Student: The target is a transcriptional repressor from a Candidatus Woesearchaeota archaeon.

Target sequence: MGRQTSQKKILIDGIMQFNSFFDAYMLHKSISGKSRLSLATTYRFLNSMESEGRIHSYVCNSKKIYSLHEKSHSHFKCEKCGKVKHIKIKNLDFLAGILDDEICHFQIELSGKCSDCKGQDLKPKENHKHIDLSDNL

Starting minibinder: SLALIRRRARRRARTIRLPVEDLDTKEETVQDLRLREVRVRARRLSSGGRVIDIEFIFETGRPIQVPFLLAQ

Predicted complex (target, then binder):
């Protein structure tokens, strides 16, 4: 395995450890035990992945923040059949009384039973692969 | 600074209504989710931003963890 291939794998593996927002410093810190890559190299890699559409960035408080998920793009995954729907959450009114702060960005992922699986109990599990969101990087 | 909410939601009092649009079919629906519990945890990004992780625990399905990036 070449040095570039190994460096990319370390960075991608580090990104995959985050479930939510992170910044370049957090990624760099997370790989520091496995690599001597510089913060500048880490930032350049993130910028490259963003330009390829494999990761998303946002600005909050004048700082660049990253996420694997697009802000306005959410997923509903059926826990019974594994089907994934691409959805947009129209508003955040359900947060009234929980969060009073201004929200820069959010990530929401849903799971449950889809309409096709409602009313069906005891169906055998499907053996096909789930859609892996990391494949969109 | 965040009010910590660690209480059981009453079924009638804590239905979360999520208006969603299916991005493939353009169908709009309201997802009615019966909430059992909400857990809230705050953490800071290295850049100084706050992420609020809200875990919604519903009576059916798996818990949903929802990170929110908050302005300072």

Tutor: All structures and outcomes here are computed predictions, not laboratory measurements.

Student: I16Y/V20D changes binder Ile16 and Val20, which rest on target Phe94 and Ile87. Is it a predicted improvement over the starting baseline?

Tutor: No, it's a step backward. No reliable binding arrangement emerges. A charge beside hydrophobic Ile87 may be costly, as may the bulkier tyrosine.

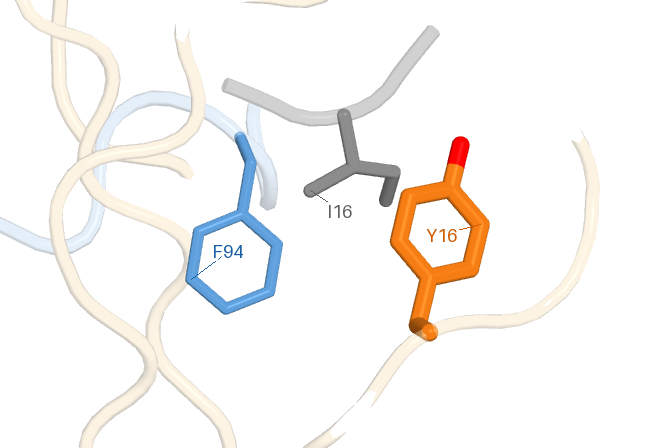
I16Y overlaid on the baseline pose near target Phe94, with the old side chain gray, the new orange and the target blue. Throughout, dashed lines are the polar contacts of just the one model drawn; the text follows the consensus of the predictions, so the two can differ.

Student: V20E/L69M changes binder Val20, on target Ile87, and binder Leu69, nestled among target Phe21, Cys60, Ile65, Cys104 and His105. Does predicted binding go down?

Tutor: Yes, it goes down, and the placement is uncertain. Again a carboxylate replaces valine, though flexible methionine might also fit less snugly than leucine.

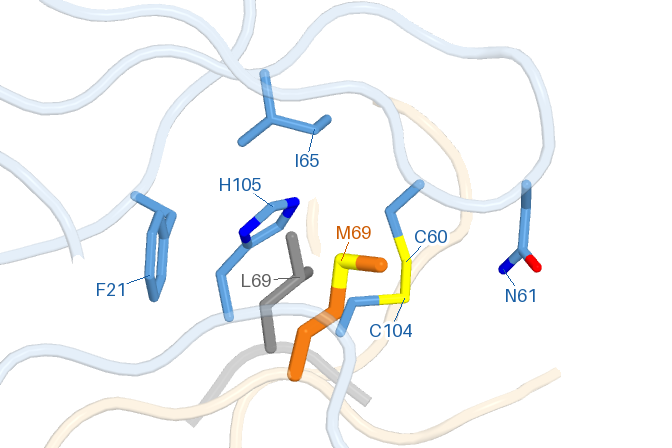
L69M overlaid near target Phe21, Cys60 and Ile65.

Student: L45Y/S47G alters binder Leu45, touching target Met26 and Ile65, and binder Ser47, touching target Asp23 and Lys63. Is stronger binding predicted?

Tutor: No, it appears comparable. Tyrosine keeps only Met26, and glycine's backbone hydrogen-bonds to Lys63. Elsewhere, contacts gained with target Gly97 and Ile98 may offset losses at Ser20, Asp23 and Tyr25. The baseline stays.

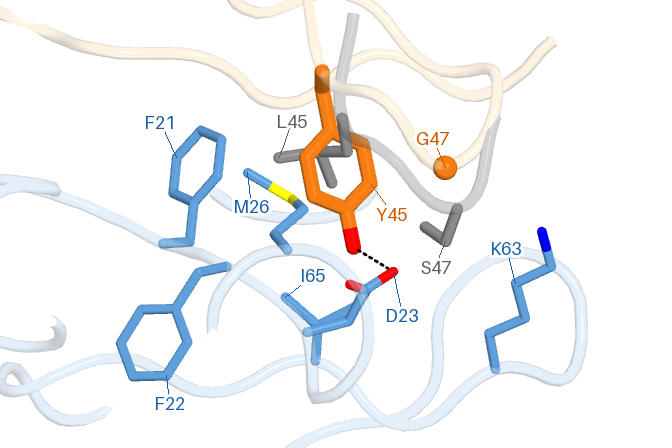
L45Y/S47G near target Asp23, Met26 and Lys63.

Student: V20T/R62L replaces binder Val20, against target Ile87, and binder Arg62, salt-bridged to target Glu79. Is it expected to beat the baseline?

Tutor: No, it's on par. Threonine, uncharged and shaped like valine, still meets Ile87. Leucine loses the salt bridge but gains a backbone hydrogen bond to target Ser111, perhaps compensating.

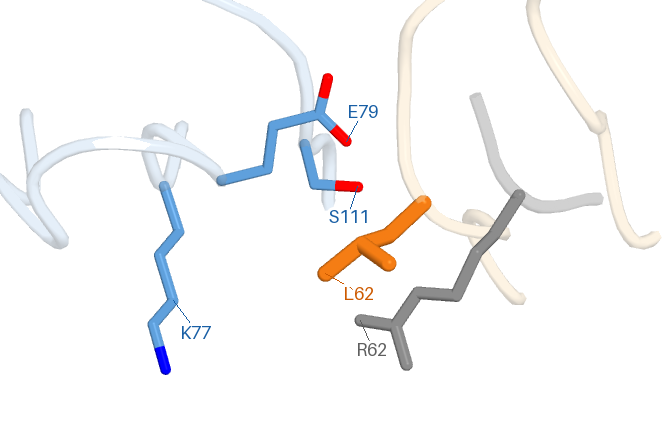
R62L near target Glu79 and Ser111.

Student: E28N/L69G removes the binder's Glu28, salt-bridged to target Lys90, and its Leu69 side chain beside target Phe21. Does modelled binding drop?

Tutor: Yes, it drops, leaving no dependable pose. Asparagine lacks the charge, while glycine probably leaves a cavity and loosens the strand.

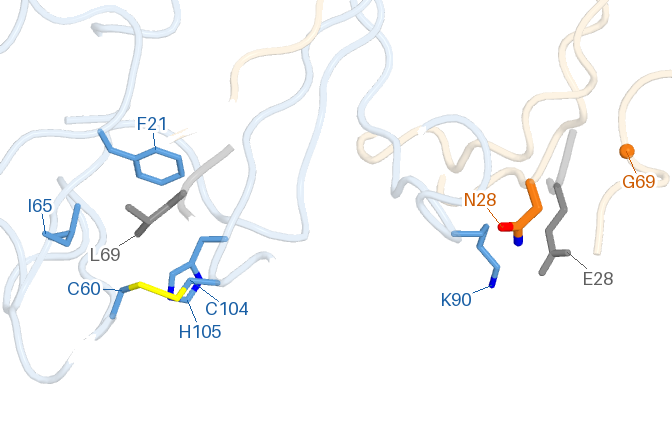
E28N/L69G overlaid near target Lys90, Phe21 and Cys60.

Student: R17K/S47D edits binder Arg17, which grazes target Phe94, and binder Ser47, whose backbone bonds to target Asp23. Is tighter binding predicted?

Tutor: No, it appears similar. The binder shifts, and aspartate touches target Lys63 without the Asp23 bond, suggesting that bond is dispensable.

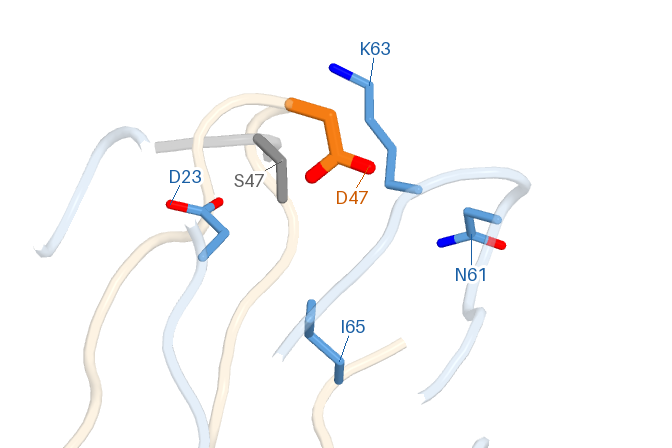
S47D near target Asp23 and Lys63.

Student: L23G/L69M changes binder Leu23, lying against target His73, His86, Ile87 and Lys88, and binder Leu69, by target Phe21. Does predicted binding fall?

Tutor: Yes, it falls, with no trustworthy arrangement. Glycine presumably gives up leucine's broad packing, but the methionine could also contribute.

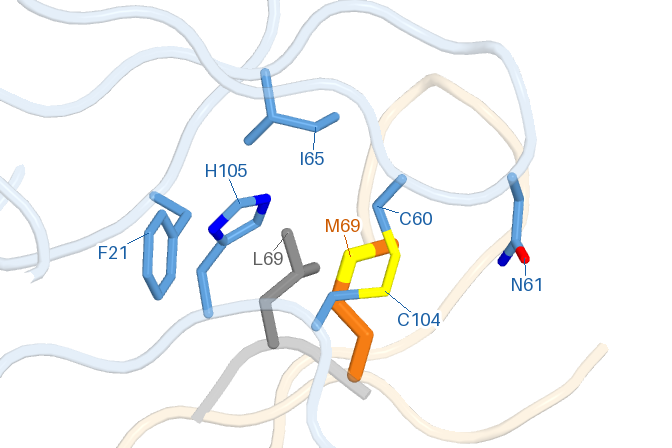
L69M overlaid near target Phe21, Cys104 and His105.

Student: V20E/R62E swaps the binder's valine on target Ile87 and its arginine paired with target Glu79. Is that a computed improvement?

Tutor: No, it's a setback. The new contacts are uncertain, but one glutamate would face a hydrophobic side chain and the other a like charge.

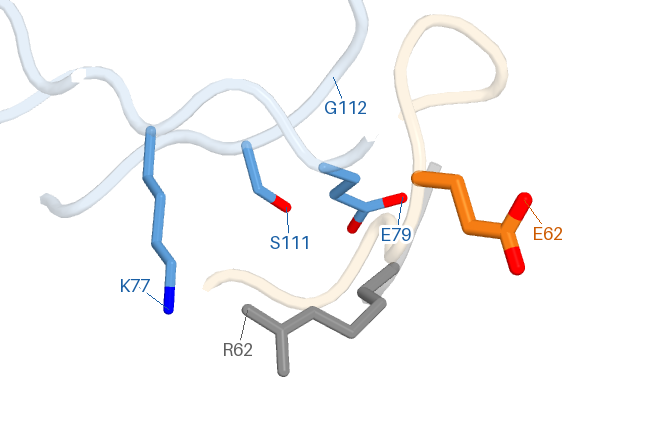
R62E overlaid near target Lys77 and Glu79.

Student: L18F/A71L enlarges binder Leu18, on target Phe94 and Leu110, and binder Ala71, backbone-paired with target Glu102. Does expected binding decline?

Tutor: Yes, it declines, and the binder has no convincing position. Either larger side chain might crowd the interface.

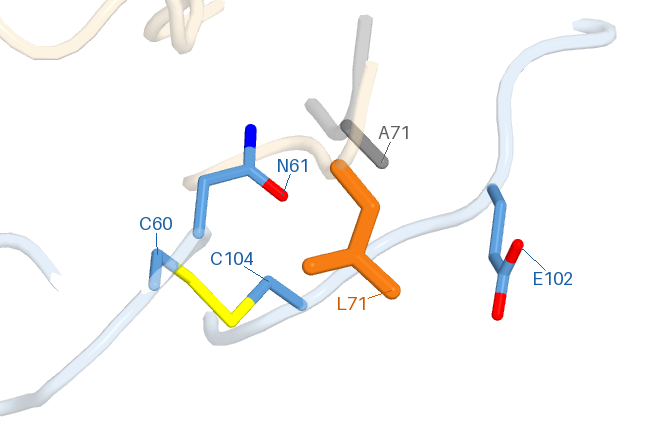
A71L near target Glu102 and Cys104.

Student: V20T/E28V changes the binder's valine against target Ile87 and its glutamate paired with target Lys90. Is it predicted to bind more strongly?

Tutor: No, it appears weaker, without a settled pose. Since V20T is tolerated alongside R62L, suspicion falls on losing the salt bridge.

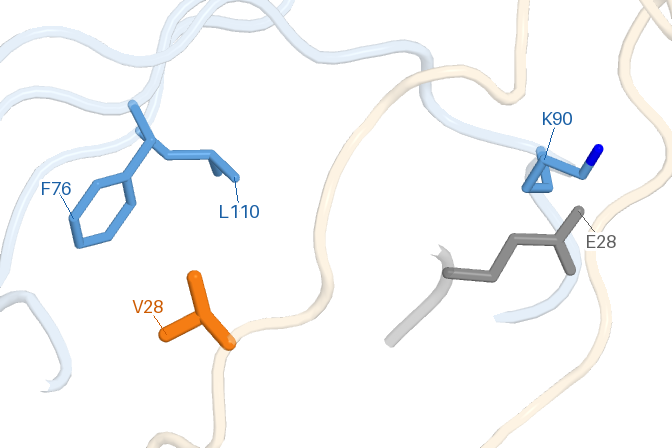
E28V overlaid near target Phe76, Lys90 and Leu110.

Student: V51E/L69S replaces binder Val51 and Leu69, which both touch target Phe21. Does modelled binding go down?

Tutor: Yes, it does, and no clear complex emerges. Charged or small polar side chains probably cover that aromatic ring poorly.

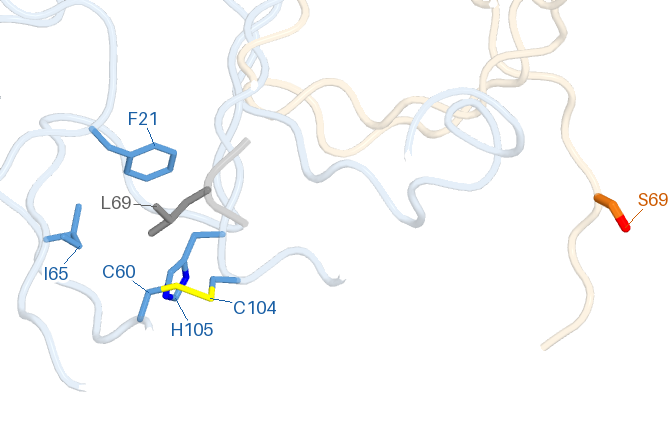
L69S overlaid near target Phe21, Cys60 and Ile65.

Student: L23Y/R43T alters binder Leu23, against target His73 and His86, and binder Arg43, hydrogen-bonded to target Ser20. Is an improvement predicted?

Tutor: No, it's worse, with the placement unresolved. Tyrosine may be too large for leucine's niche, or threonine too short to reach Ser20.

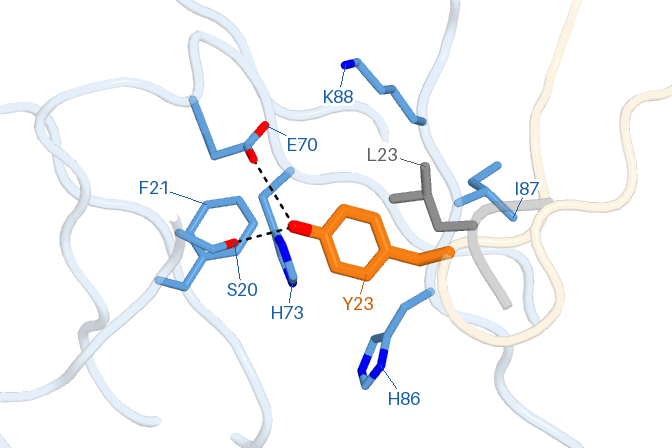
L23Y with target His73, His86 and Ile87.

Student: I16E/A71L changes the binder's isoleucine on target Phe94 and its alanine on target Glu102. Does computed binding weaken?

Tutor: Yes, it weakens, and the geometry is unreliable. Glutamate seems a poor partner for phenylalanine, though leucine's bulk could matter too.

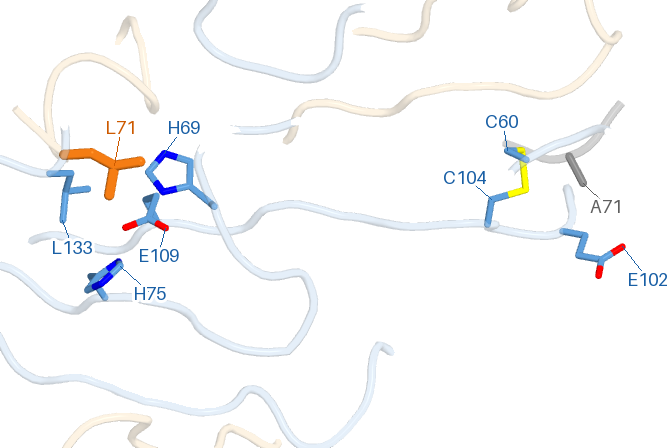
A71L overlaid near target Cys60, Glu102 and Cys104.

Student: I5E/I64M edits binder Ile5 and Ile64, which contact target Ile98 and Leu110 respectively. Is stronger binding expected?

Tutor: No, it appears comparable. Glutamate finds no steady partner, while methionine keeps Leu110. That helix contact seems expendable, and the strand position accepts another hydrophobic residue.

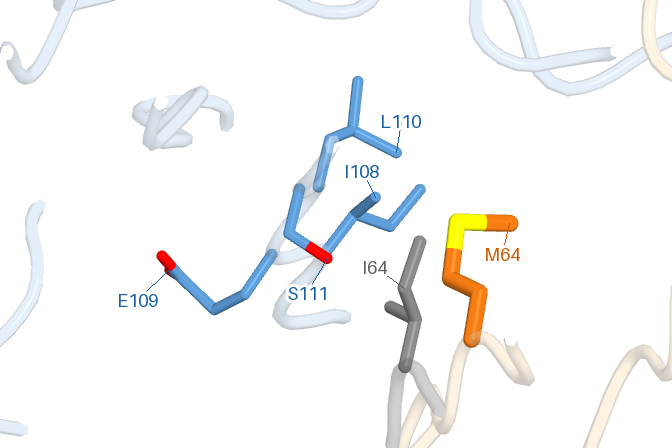
I64M near target Ile108 and Leu110.

Student: R50Y/L70R replaces binder Arg50, salt-bridged to target Asp101, and binder Leu70, against target Asp101 and Ile103. Does the prediction improve on the baseline?

Tutor: No, it's a step backward, lacking a credible pose. Relocating the arginine may not replace the lost charge pair and packing. The starting design remains the baseline.

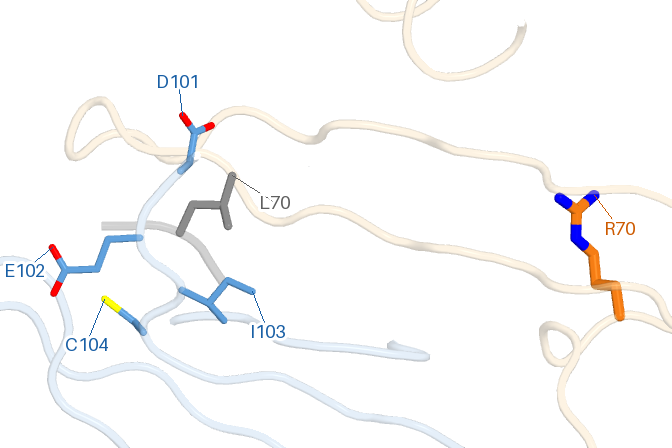
L70R overlaid near target Asp101 and Ile103.

Student: G49H/R62L changes binder Gly49, which skims target Asn61, and binder Arg62, paired with target Glu79. Does predicted binding go down?

Tutor: No, it goes up by a large margin, making this the baseline. Histidine lies against target Cys60 and Lys63 and hydrogen-bonds to Asn61 and the Cys60 backbone. Leucine meets target Ser111 and Leu133. Binder Arg12 gains bonds to the backbone of target Asp93 and Ala96, while binder Leu18 leaves target Phe94 and Leu110. Histidine plausibly fills space that glycine leaves empty, and R62L brings no gain alongside V20T, but neither edit is tested alone.

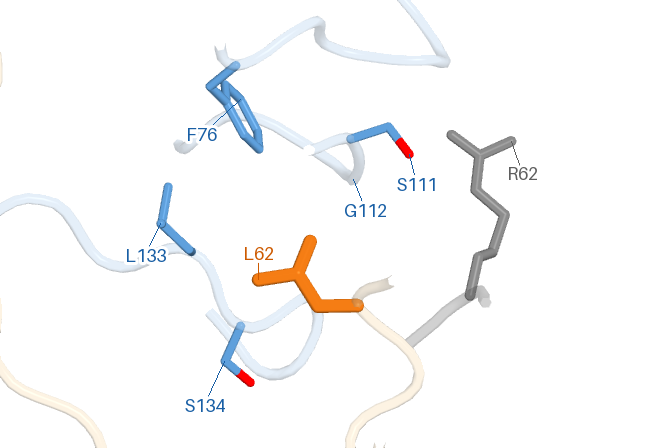
R62L near target Ser111 and Leu133, with the old binder overlaid on the new pose.

Student: R8Q/P63V alters binder Arg8, now touching target Ile98 and salt-bridged to Asp100, and binder Pro63, which brushes target Glu109 through Ser111. Is tighter binding predicted?

Tutor: Yes, it appears to bind more strongly, and both edits join the baseline. Glutamine only grazes target Gly97 and Ile98, while valine makes a backbone hydrogen bond with Ser111. Proline has no amide hydrogen, so replacing it may extend the strand pairing, although the edits' effects are not separated.

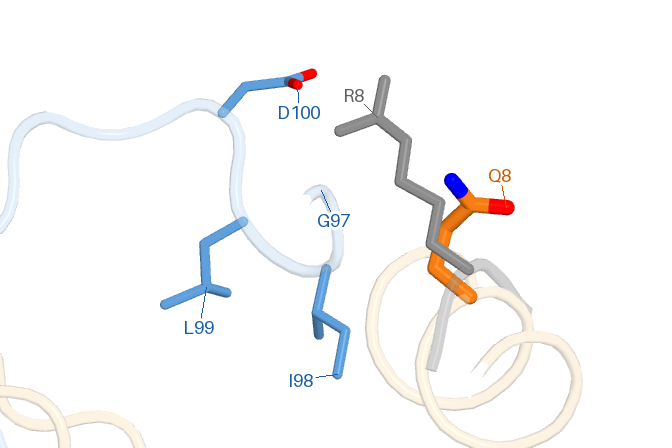
R8Q near target Gly97, Ile98 and Asp100.

Student: L45I/A71I changes binder Leu45, on target Phe21, Met26 and Ile65, and binder Ala71, backbone-paired with target Glu102. Is it a predicted improvement?

Tutor: No, it loses ground. Binder Ile45 misses Ile65, and binder Ile71 touches target Asp101 instead of pairing with Glu102. Either loss could explain the result.

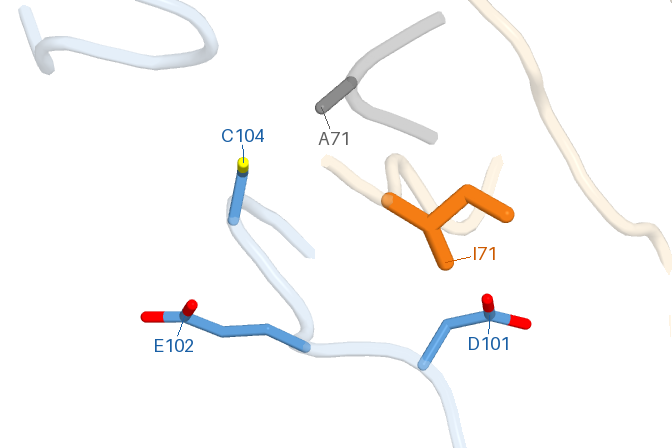
A71I near target Asp101 and Glu102, with the old binder overlaid on the new pose.

Student: V63A/A71V edits binder Val63 and Ala71, backbone-paired with target Ser111 and Glu102. Does modelled binding fall?

Tutor: No, it stays level, so the baseline stands. Both backbone bonds survive, and binder Val71 adds contacts with target Asn61 and Cys104. Preserving the pairing may matter more here than choosing alanine or valine.

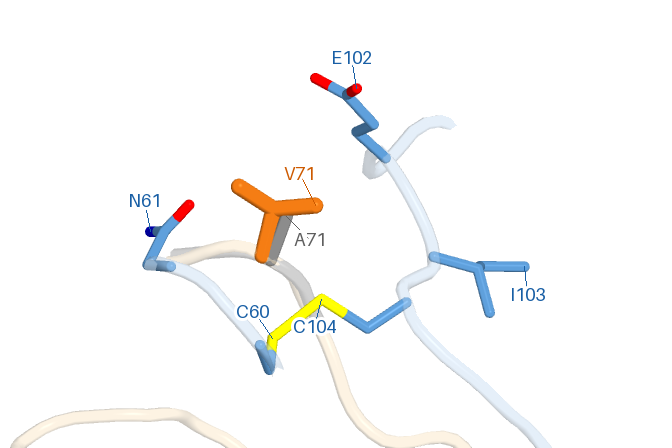
A71V near target Asn61, Glu102 and Cys104.

Student: Which design ranks best overall?

Tutor: The one carrying R8Q/G49H/R62L/P63V, predicted to bind far better than the start: SLALIRRQARRRARTIRLPVEDLDTKEETVQDLRLREVRVRARRLSSGHRVIDIEFIFETGLVIQVPFLLAQ

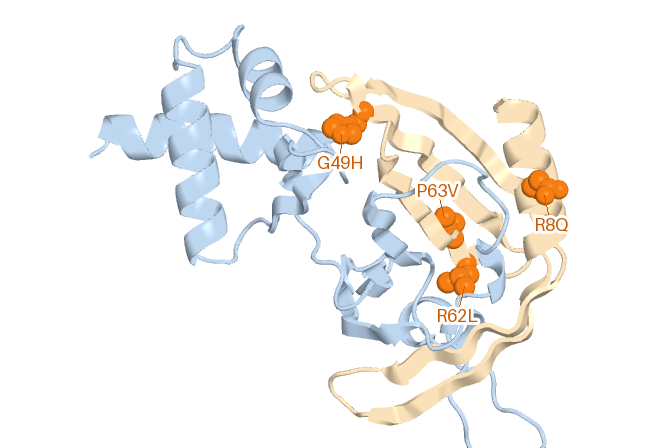
The final complex, with the target pale blue, the binder pale orange and side chains differing from the start as orange spheres.

Student: What does this target want from a binder?

Tutor: The predictions favor backbone pairing along two target stretches: binder Pro19, Glu21 and Leu23 with target His86 to Lys90, and alternate binder residues from 63 to 71 with target Glu102 to Ser111. That suggests avoiding proline at binder position 63 and keeping alanine or valine at 71.

They also favor fitted hydrophobic side chains on the binder: Ile16 on target Phe94, Val20 on target Ile87, Leu23 by target His86, and Leu45, Val51 and Leu69 around target Phe21. The best design combines these with histidine at 49 reaching target Cys60, leucine at 62 against target Phe76 and Leu110, and salt bridges from binder Glu21 and Arg50 to target Lys90 and Asp101.

Because the edits come in pairs, individual blame is tentative. Still, the predictions disfavor variants with acidic residues at binder positions 16, 20 or 51, leucine or isoleucine at 71, or replacements for Leu23, Glu28 or Leu69.